Client: Which surface of the target does this nanobody cover? The target is a bacterial PE-PGRS family protein, possibly a single domain of it.

Target sequence: MITVNVKPGSKKGPLVQTHDDGTLTIYVPERAVDGKANEAVTKLLAAHLGVPKSRLELVSGATARVKRFRVTP

Starting nanobody: QVQLVESGGGLVQPGGSLRLSCAASGFNFSKSAMTWVRQAPGKGPEWIAVIIGNVPLYRTDSTKGRFTISRDNAKNTLYLQMTSLKPEDTALYYCAKGSDTESGFDYRGPGTQVTVSS

Folding the sequences together gives this model.
């Protein structure tokens, strides 16, 4: 389970920052925290982890800034 | 320039142990998630473990409980401790660094061969 704190509407984006506790902050230029933002966050997370995007599943937080993902085998 | 170099592979008997190392340079290692991937002959790449900050995440079905990912940020080195090795663990093992941006560009090392055979 991977916890991501999304910063929408950010001029910093696209950007991924990792933290020592295993959480991430992902900055995206998209303003909302739903559909378009979820797609952008998933793409950035996959690239950052070096795994295919299809191996990431959004488990919770579809409309929230704090999102949780699972990496599937 | 990003550089990743693996070492520690070799020939080992079933039940044996190996520790793989991945020496990293040219990027901020401590702020990057790092991944171990393996590729057996005739198969696609298989991710094994990712370490995000100081928190490991493992693939649960093929290496459960036998492999440990760790990192030493002072030495810019990623490790994979492998125990109870089986013939099906035979593969080229390489480390990977993902992108910090949407560029999607992956960096990987040339890999180190692990062969588990009597």
């Amino acid at each position: 389970m991977i916890t991501v704190n999304v910063k929408p509407g950010s001029k910093k984006g696209p950007l991924v920052q990792t933290h020592d506790d295993g959480t991430l902050t992902i900055y995206v230029p998209e303003r909302a925290v739903d559909g378009k933002a979820n797609e952008a966050v998933t793409k950035l997370l996959a690239a950052h982890l070096g795994v295919p995007k299809s191996r990431l599943e959004l488990v919770s937080g579809a409309t929230a800034r704090v999102k949780r993902f699972r990496v599937t085998p | 320039q990003v550089q990743l170099v693996e070492s520690g592979g070799g020939l080992v008997q079933p039940g044996g142990s190996l520790r793989l190392s991945c020496a990293a340079s040219g990027f901020n290692f401590s702020k990057s998630a790092m991944t171990w991937v393996r590729q057996a002959p005739g198969k696609g790449p298989e991710w094994i473990a990712v370490i995000i900050g100081n928190v490991p995440l493992y693939r649960t079905d093929s290496t459960k409980g036998r492999f440990t990912i760790s990192r030493d940020n002072a030495k810019n080195t990623l490790y994979l401790q492998m125990t109870s090795l089986k013939p099906e663990d035979t593969a080229l093992y390489y480390c990977a660094k993902g992108s910090d941006t949407e560029s999607g560009f992956d960096y990987r090392g040339p890999g180190t061969q692990v062969t588990v055979s009597s």

Consultant: It covers a helix and the loop after it, around target Leu44 to Val51, together with neighbouring strands and the turn at target Asp20. Numbering runs sequentially along each chain, without an antibody scheme. Every structure here is computed, and every effect on binding comes from a calculated score rather than an experiment.

Client: Take p.Ser99Arg with p.Glu102Phe, in the binder's CDR3. The serine's backbone hydrogen-bonds to target Ala47 and His48, and the glutamate grazes target Leu44.

Consultant: Predicted binding is greatly reduced. No reliable pose emerges, so new contacts are unknown. Two bulky side chains may crowd the loop against the helix.

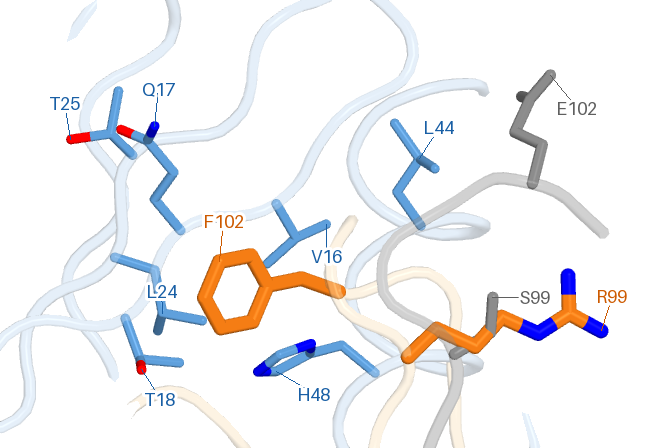
Mutations p.Ser99Arg and p.Glu102Phe overlaid on the parent's pose near target Val16, Leu44 and His48, with old side chains gray, new ones orange and target residues blue. Each close-up shows one of several predicted models, with close polar atoms joined by dashes; the text follows the consensus of the predictions, so the two can differ.

Client: What about p.Leu57Lys in CDR2? The leucine rests against target Ile2 and Val71.

Consultant: It scores far below the parent, with no dependable placement. In this setting, a charged group may be a poor exchange for leucine beside two hydrophobic residues.

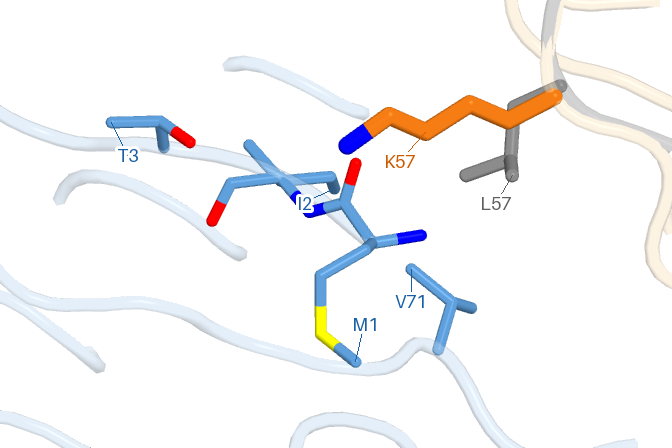
Mutation p.Leu57Lys overlaid on the parent's pose near target Met1, Ile2 and Val71.

Client: Next is p.Ser32Asn with p.Ser99Ala. Binder Ser32, in CDR1, brushes target Thr18, while binder Ser99 holds the helix through its backbone.

Consultant: Predicted binding is essentially unchanged, so the parent stays. Asparagine still brushes the threonine, and alanine keeps the backbone bonds, suggesting that the hydroxyl at 99 is dispensable. Binder Leu57 loses target Val71, and binder Gly98 loses its bond to target His48.

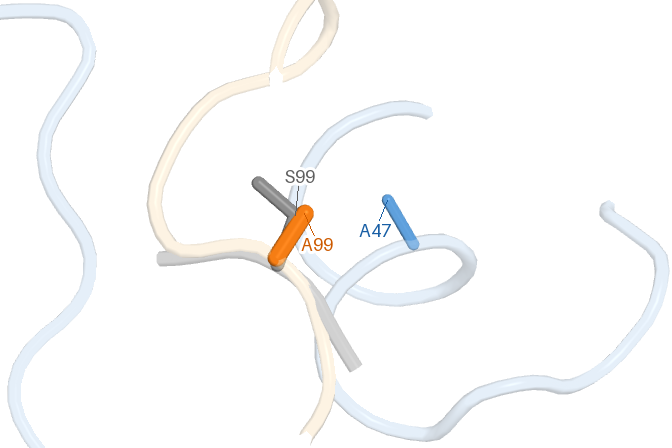
Mutation p.Ser99Ala beside target Ala47.

Client: And p.Arg59Gln with p.Gly98Ala? The CDR2 arginine lies against target Pro73, near the like charge of target Arg55. The CDR3 glycine bonds backbone to backbone with target His48.

Consultant: This candidate is far inferior by the score and has no trustworthy pose. Any relief of charge repulsion may be outweighed by a methyl group crowding the helix, though the pair cannot separate those effects.

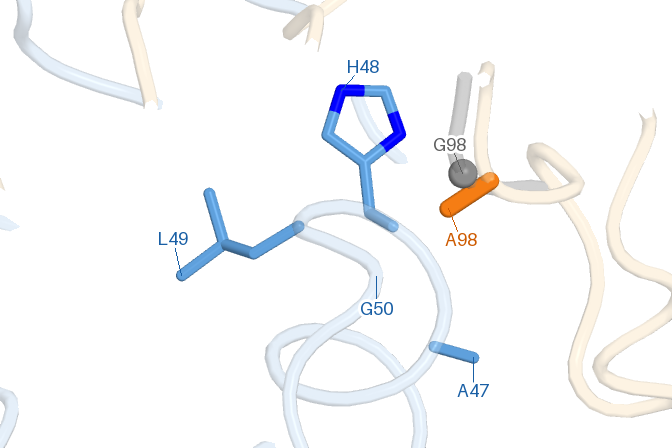
Mutation p.Gly98Ala beside target Ala47, His48, Leu49 and Gly50.

Client: Now p.Ile52Leu with p.Gly98Leu, replacing that same glycine and a CDR2 isoleucine nestled among target Ile2, Thr18, Gly22, Leu24 and Leu49.

Consultant: Predicted binding is sharply reduced, and the docking is uncertain. Either leucine could spoil a close fit, one by shifting a branch and the other by adding bulk.

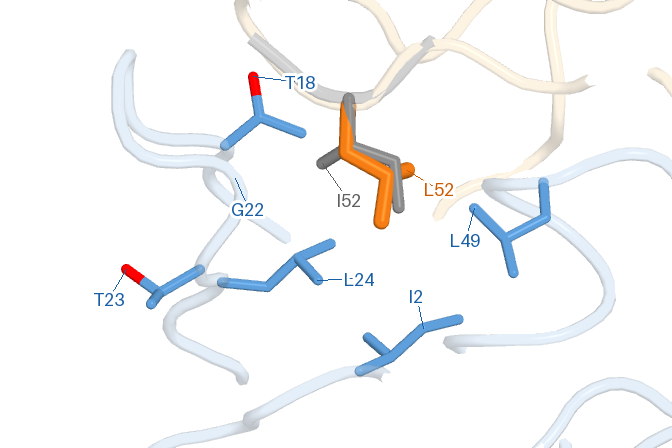
Mutation p.Ile52Leu overlaid on the parent's pose among target Ile2, Leu24 and Leu49.

Client: How does p.Asp106Ala fare? This CDR3 aspartate only skims target Ala47 and Gly50.

Consultant: Predicted binding is improved, and this becomes the parent. Alanine makes no stable target contact, and binder Leu57 loses target Val71, so contacts do not explain the gain. Perhaps it avoids the cost of drawing an unpartnered charge away from water.

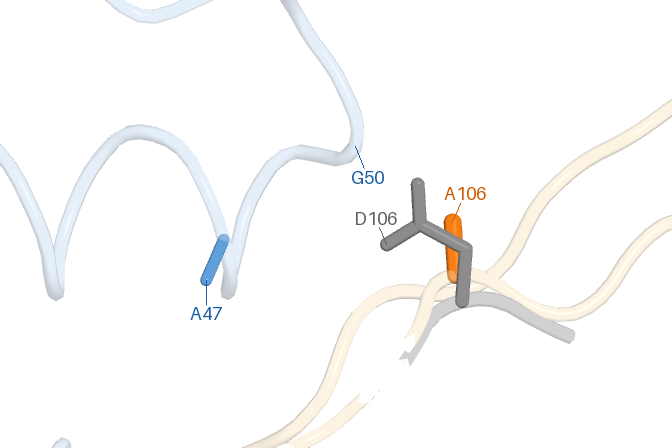
Mutation p.Asp106Ala near target Ala47 and Gly50.

Client: In this parent, binder Glu102 leans on target Pro14. What does p.Glu102Pro do?

Consultant: It scores about level and is not kept. Proline rests on target Leu44 instead, apparently trading one contact for another of similar worth.

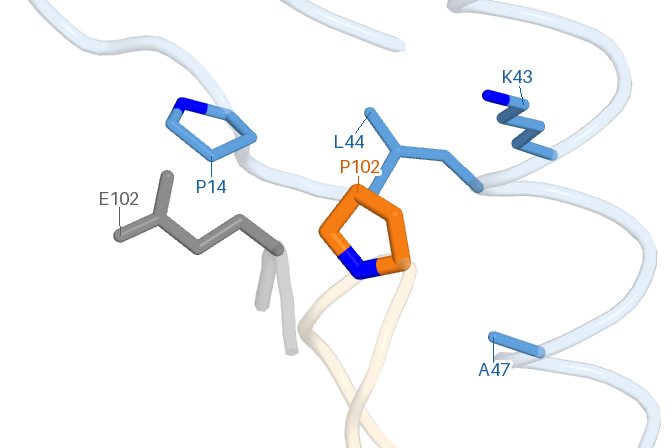
Mutation p.Glu102Pro near target Pro14 and Leu44.

Client: Consider p.Thr35Tyr with p.Thr101Glu. Binder Thr35, in CDR1, hydrogen-bonds to the backbone of target Leu49; binder Thr101 lightly meets target Pro14 and Leu44.

Consultant: The pair scores far below the parent, without a credible pose. Tyrosine is probably too long to reproduce threonine's bond, although the added charge may also matter.

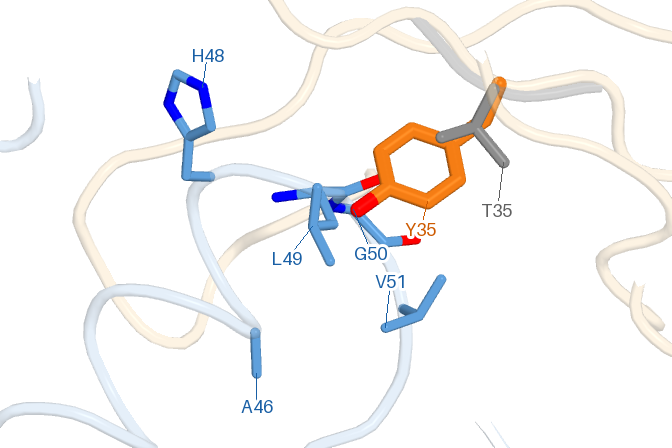
Mutation p.Thr35Tyr overlaid on the parent's pose near target Leu49 and Gly50.

Client: What of p.Asp100Leu with p.Thr101Ser? Binder Asp100 has a backbone bond to target Val16 and a hydrogen bond to target His48. The threonine has only those light contacts.

Consultant: Predicted binding is reduced. Leucine lies against target Val16 but makes neither bond, and serine just reaches target Ala47. The hydrophobic contact seems not to repay the lost polar ones.

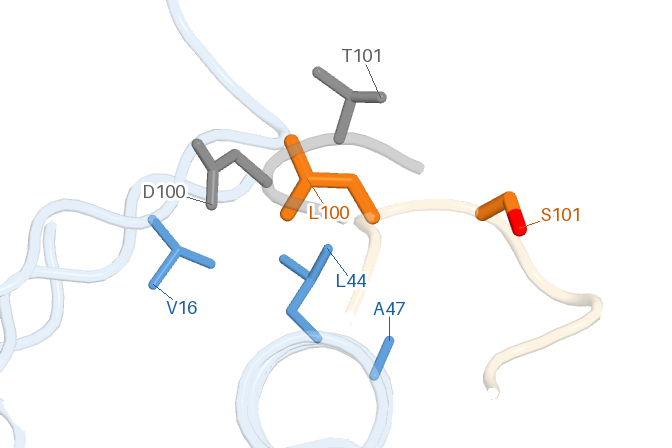
Mutations p.Asp100Leu and p.Thr101Ser near target Val16, Leu44 and Ala47, with the parent overlaid on the new pose.

Client: Then p.Gly53Ile with p.Ser99Trp? The CDR2 glycine skirts target Thr18, His19 and Asp20, and the serine shares a backbone bond with target Ala47.

Consultant: By the score it is much inferior, and its placement is unresolved. Enlarging two small residues may keep the loops from approaching the target.

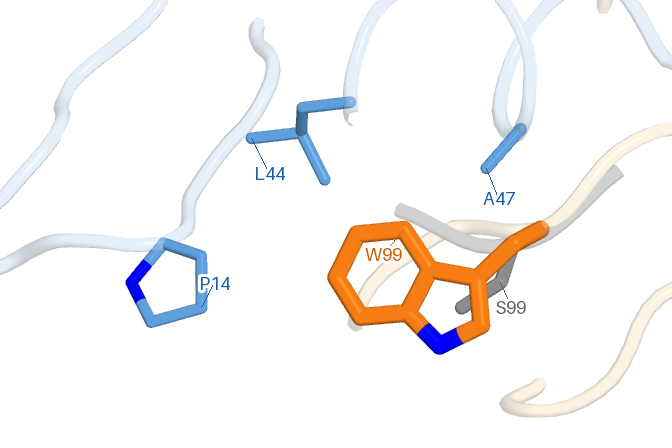
Mutation p.Ser99Trp near target Pro14, Leu44 and Ala47.

Client: Another candidate combines p.Arg59Tyr and p.Glu102Pro. The arginine contacts target Pro73, the glutamate target Pro14.

Consultant: It scores above the parent, and both mutations carry forward. Proline touches target Pro14 and Leu44, while tyrosine has no persistent contact. Binder framework Trp47 leaves target Val71 for Pro52 and bonds to the backbone of target Gly50; binder Asp100 loses its bond to target His48. Since proline alone is neutral, the gain probably needs the change at 59, perhaps through removing a positive charge and letting the interface resettle.

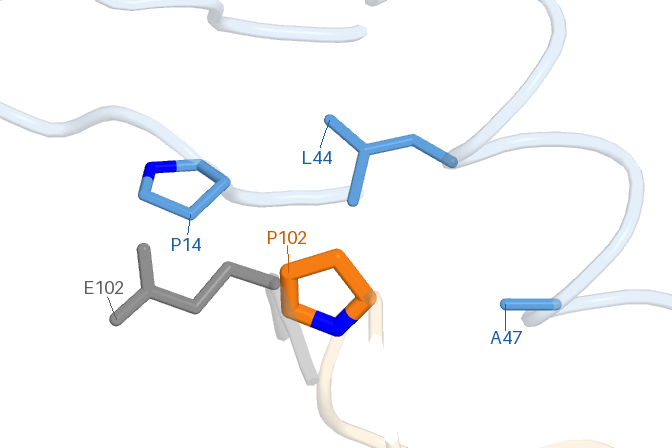
Mutation p.Glu102Pro beside target Pro14, Leu44 and Ala47.

Client: What about p.Gly98Trp with p.Ala106Asn? The glycine still bonds to the backbone of target His48, and the alanine now grazes target Gly50.

Consultant: Predicted binding is heavily reduced, with no convincing pose. An indole ring probably cannot fit where the backbones meet, though asparagine's share is unknown.

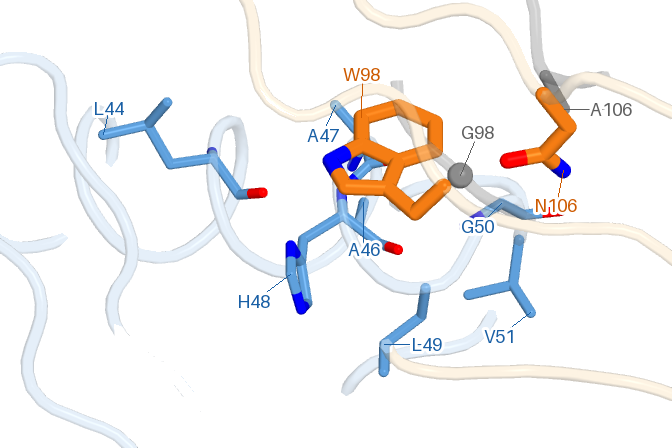
Mutations p.Gly98Trp and p.Ala106Asn overlaid on the parent's pose near target Ala47, His48 and Gly50.

Client: And p.Gly98Ala alone, at that same backbone contact?

Consultant: It scores far below the parent and cannot be placed reliably. Here a single methyl group is responsible, suggesting either very little room or a backbone shape that favors glycine.

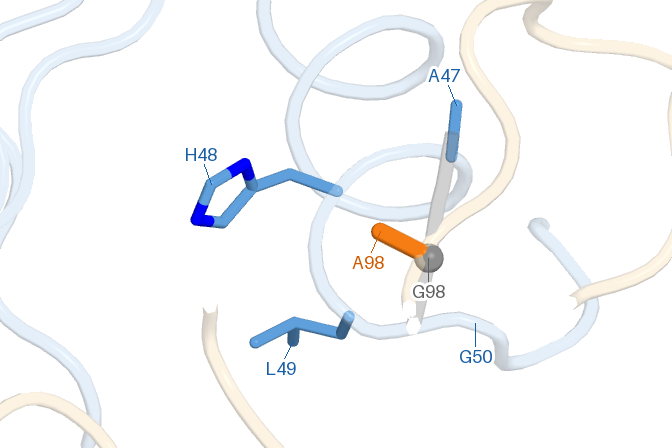
Mutation p.Gly98Ala near target Ala47, His48 and Leu49.

Client: Next come p.Ala33Ser and p.Leu57Lys. The CDR1 alanine has faint contact with target Thr18, His48 and Leu49; the leucine now sits against target Ile2 and Gly22.

Consultant: The candidate is superior by the score and becomes the parent. Serine presses against target His48 and hydrogen-bonds to it. Lysine keeps leucine's contacts, plausibly through its hydrocarbon stem, and adds a bond to the backbone of target Met1. Lysine alone scores far below the starting design, so its effect may depend on the serine or the intervening mutations. Neither change can take sole credit.

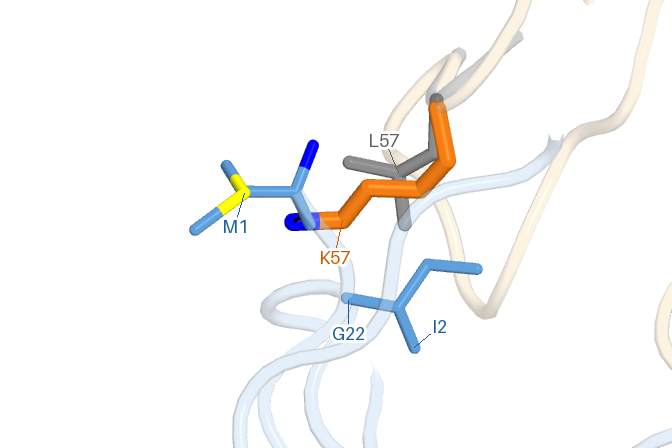
Mutation p.Leu57Lys beside target Met1, Ile2 and Gly22.

Client: How about p.Ser99Met, where the serine's backbone bonds to target Ala47?

Consultant: Predicted binding is about unchanged, and serine stays. Methionine keeps that bond, lies against the alanine and adds a backbone bond to target His48. Binder Asp100 regains bonds to target Val16 and His48, while binder Lys31 swaps its bond to target Thr18 for a salt bridge with target Asp20. The extra contacts bring no evident benefit.

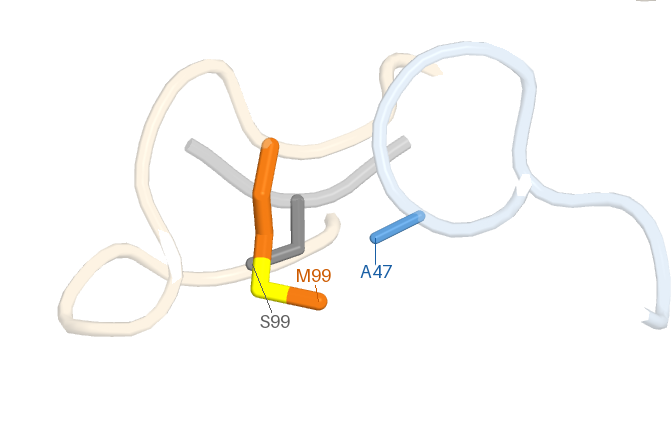
Mutation p.Ser99Met beside target Ala47.

Client: What does p.Gly98Ser do, given the glycine's backbone bond to target His48?

Consultant: It is far inferior by the score. Serine touches the histidine without that bond, and binder Ser99 loses its bond to target Ala47, although binder Asp100 regains bonds to target Val16 and His48. A side chain here seems to pry the backbones apart.

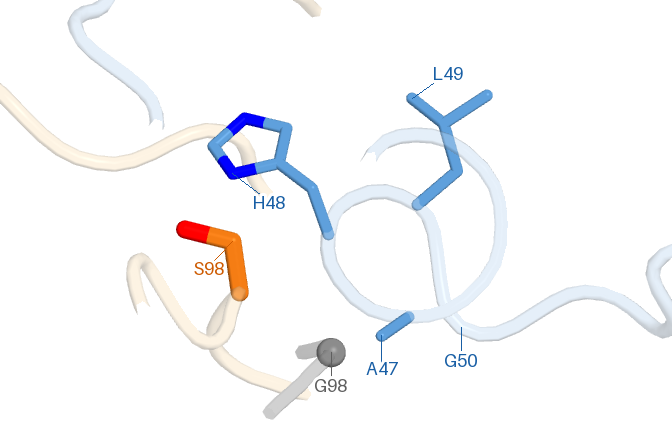
Mutation p.Gly98Ser near target Ala47 and His48.

Client: Take p.Gly53Asn with p.Tyr58Phe. The glycine skims target Thr18 through Asp20; the CDR2 tyrosine hydrogen-bonds to target Arg55 and rests on target Val71.

Consultant: This scores below the parent. Phenylalanine keeps the valine contact but lacks the hydroxyl for the arginine. Asparagine bonds to target His19 and Asp20, and binder Ile52 gains contact with target Thr18, yet binder Lys31 and Asn54 lose their backbone bonds to target Thr18 and Asp20, respectively. Losses at either site could explain the result.

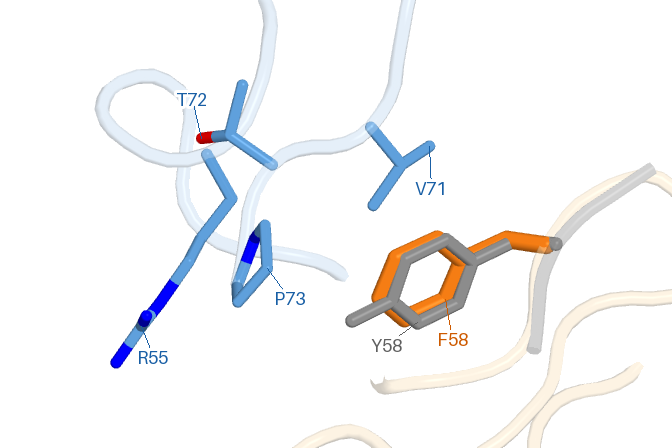
Mutation p.Tyr58Phe near target Arg55 and Val71.

Client: And p.Ile52Leu by itself? The isoleucine sits among target Ile2, Gly22, Leu24 and Leu49.

Consultant: Predicted binding is greatly reduced. Leucine touches the same residues, so the contacts offer no explanation. Isoleucine's branching close to the backbone may fit this patch more precisely.

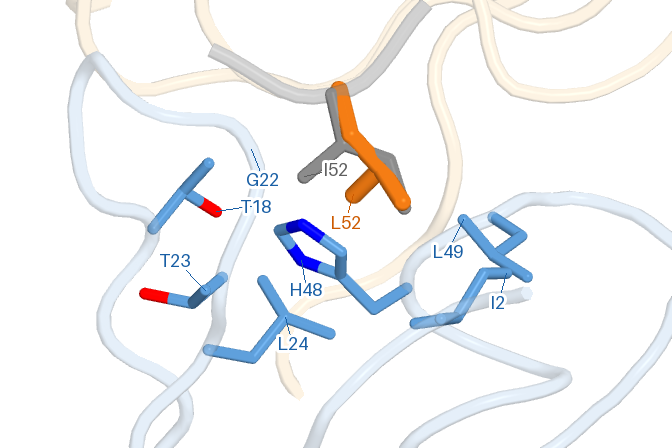
Mutation p.Ile52Leu among target Ile2, Gly22, Leu24 and Leu49.

Client: What about p.Thr35Tyr with p.Gly53His? The threonine bonds to the backbone of target Leu49, and the glycine borders target Thr18 through Asp20.

Consultant: It scores far below the parent, with no settled pose. Both rings may be too bulky. Neither position is ever mutated alone, so the cause remains open.

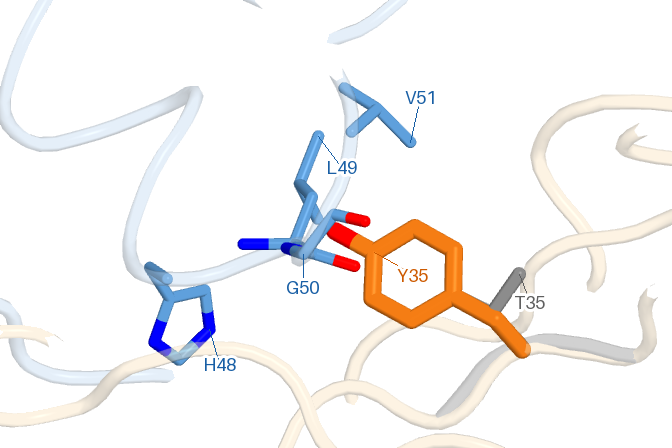
Mutation p.Thr35Tyr overlaid on the parent's pose near target His48, Leu49 and Val51.

Client: Which design comes out best, and what does this target want from a binder?

Consultant: The best carries p.Ala33Ser, p.Leu57Lys, p.Arg59Tyr, p.Glu102Pro and p.Asp106Ala. Its predicted binding is greatly improved over the start, with moderate confidence in the modelled interface.

Its sequence: QVQLVESGGGLVQPGGSLRLSCAASGFNFSKSSMTWVRQAPGKGPEWIAVIIGNVPKYYTDSTKGRFTISRDNAKNTLYLQMTSLKPEDTALYYCAKGSDTPSGFAYRGPGTQVTVSS

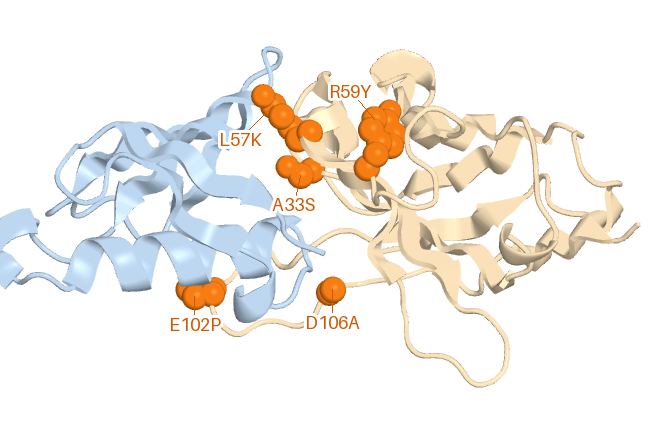
The whole final complex, with the target pale blue, the binder pale orange and side chains that differ from the start as orange spheres.

Consultant: The predictions favor a close approach to the end of the target helix. Binder Gly98 and Ser99 bond backbone to backbone with target His48 and Ala47, while small hydroxyl residues at binder 33 and 35 reach target His48 and Leu49. Position 99 accepts alanine or methionine, but every candidate replacing Gly98 scores far below its parent.

In CDR2, they favor isoleucine at 52 for the hydrophobic patch, glycine at 53, and tyrosine at 58 for target Arg55 and Val71. Lysine at 57 is favored only in the later combination. Binder Trp47 and Pro102 supply further nonpolar contact, and uncharged residues are preferred at binder 106 and, alongside that proline, at 59.

They argue against any side chain at binder 98 and against leucine at 52. Less certainly, because those mutations come in pairs, they disfavor bulk at 35 and 53, arginine or tryptophan at 99, and leucine in place of Asp100.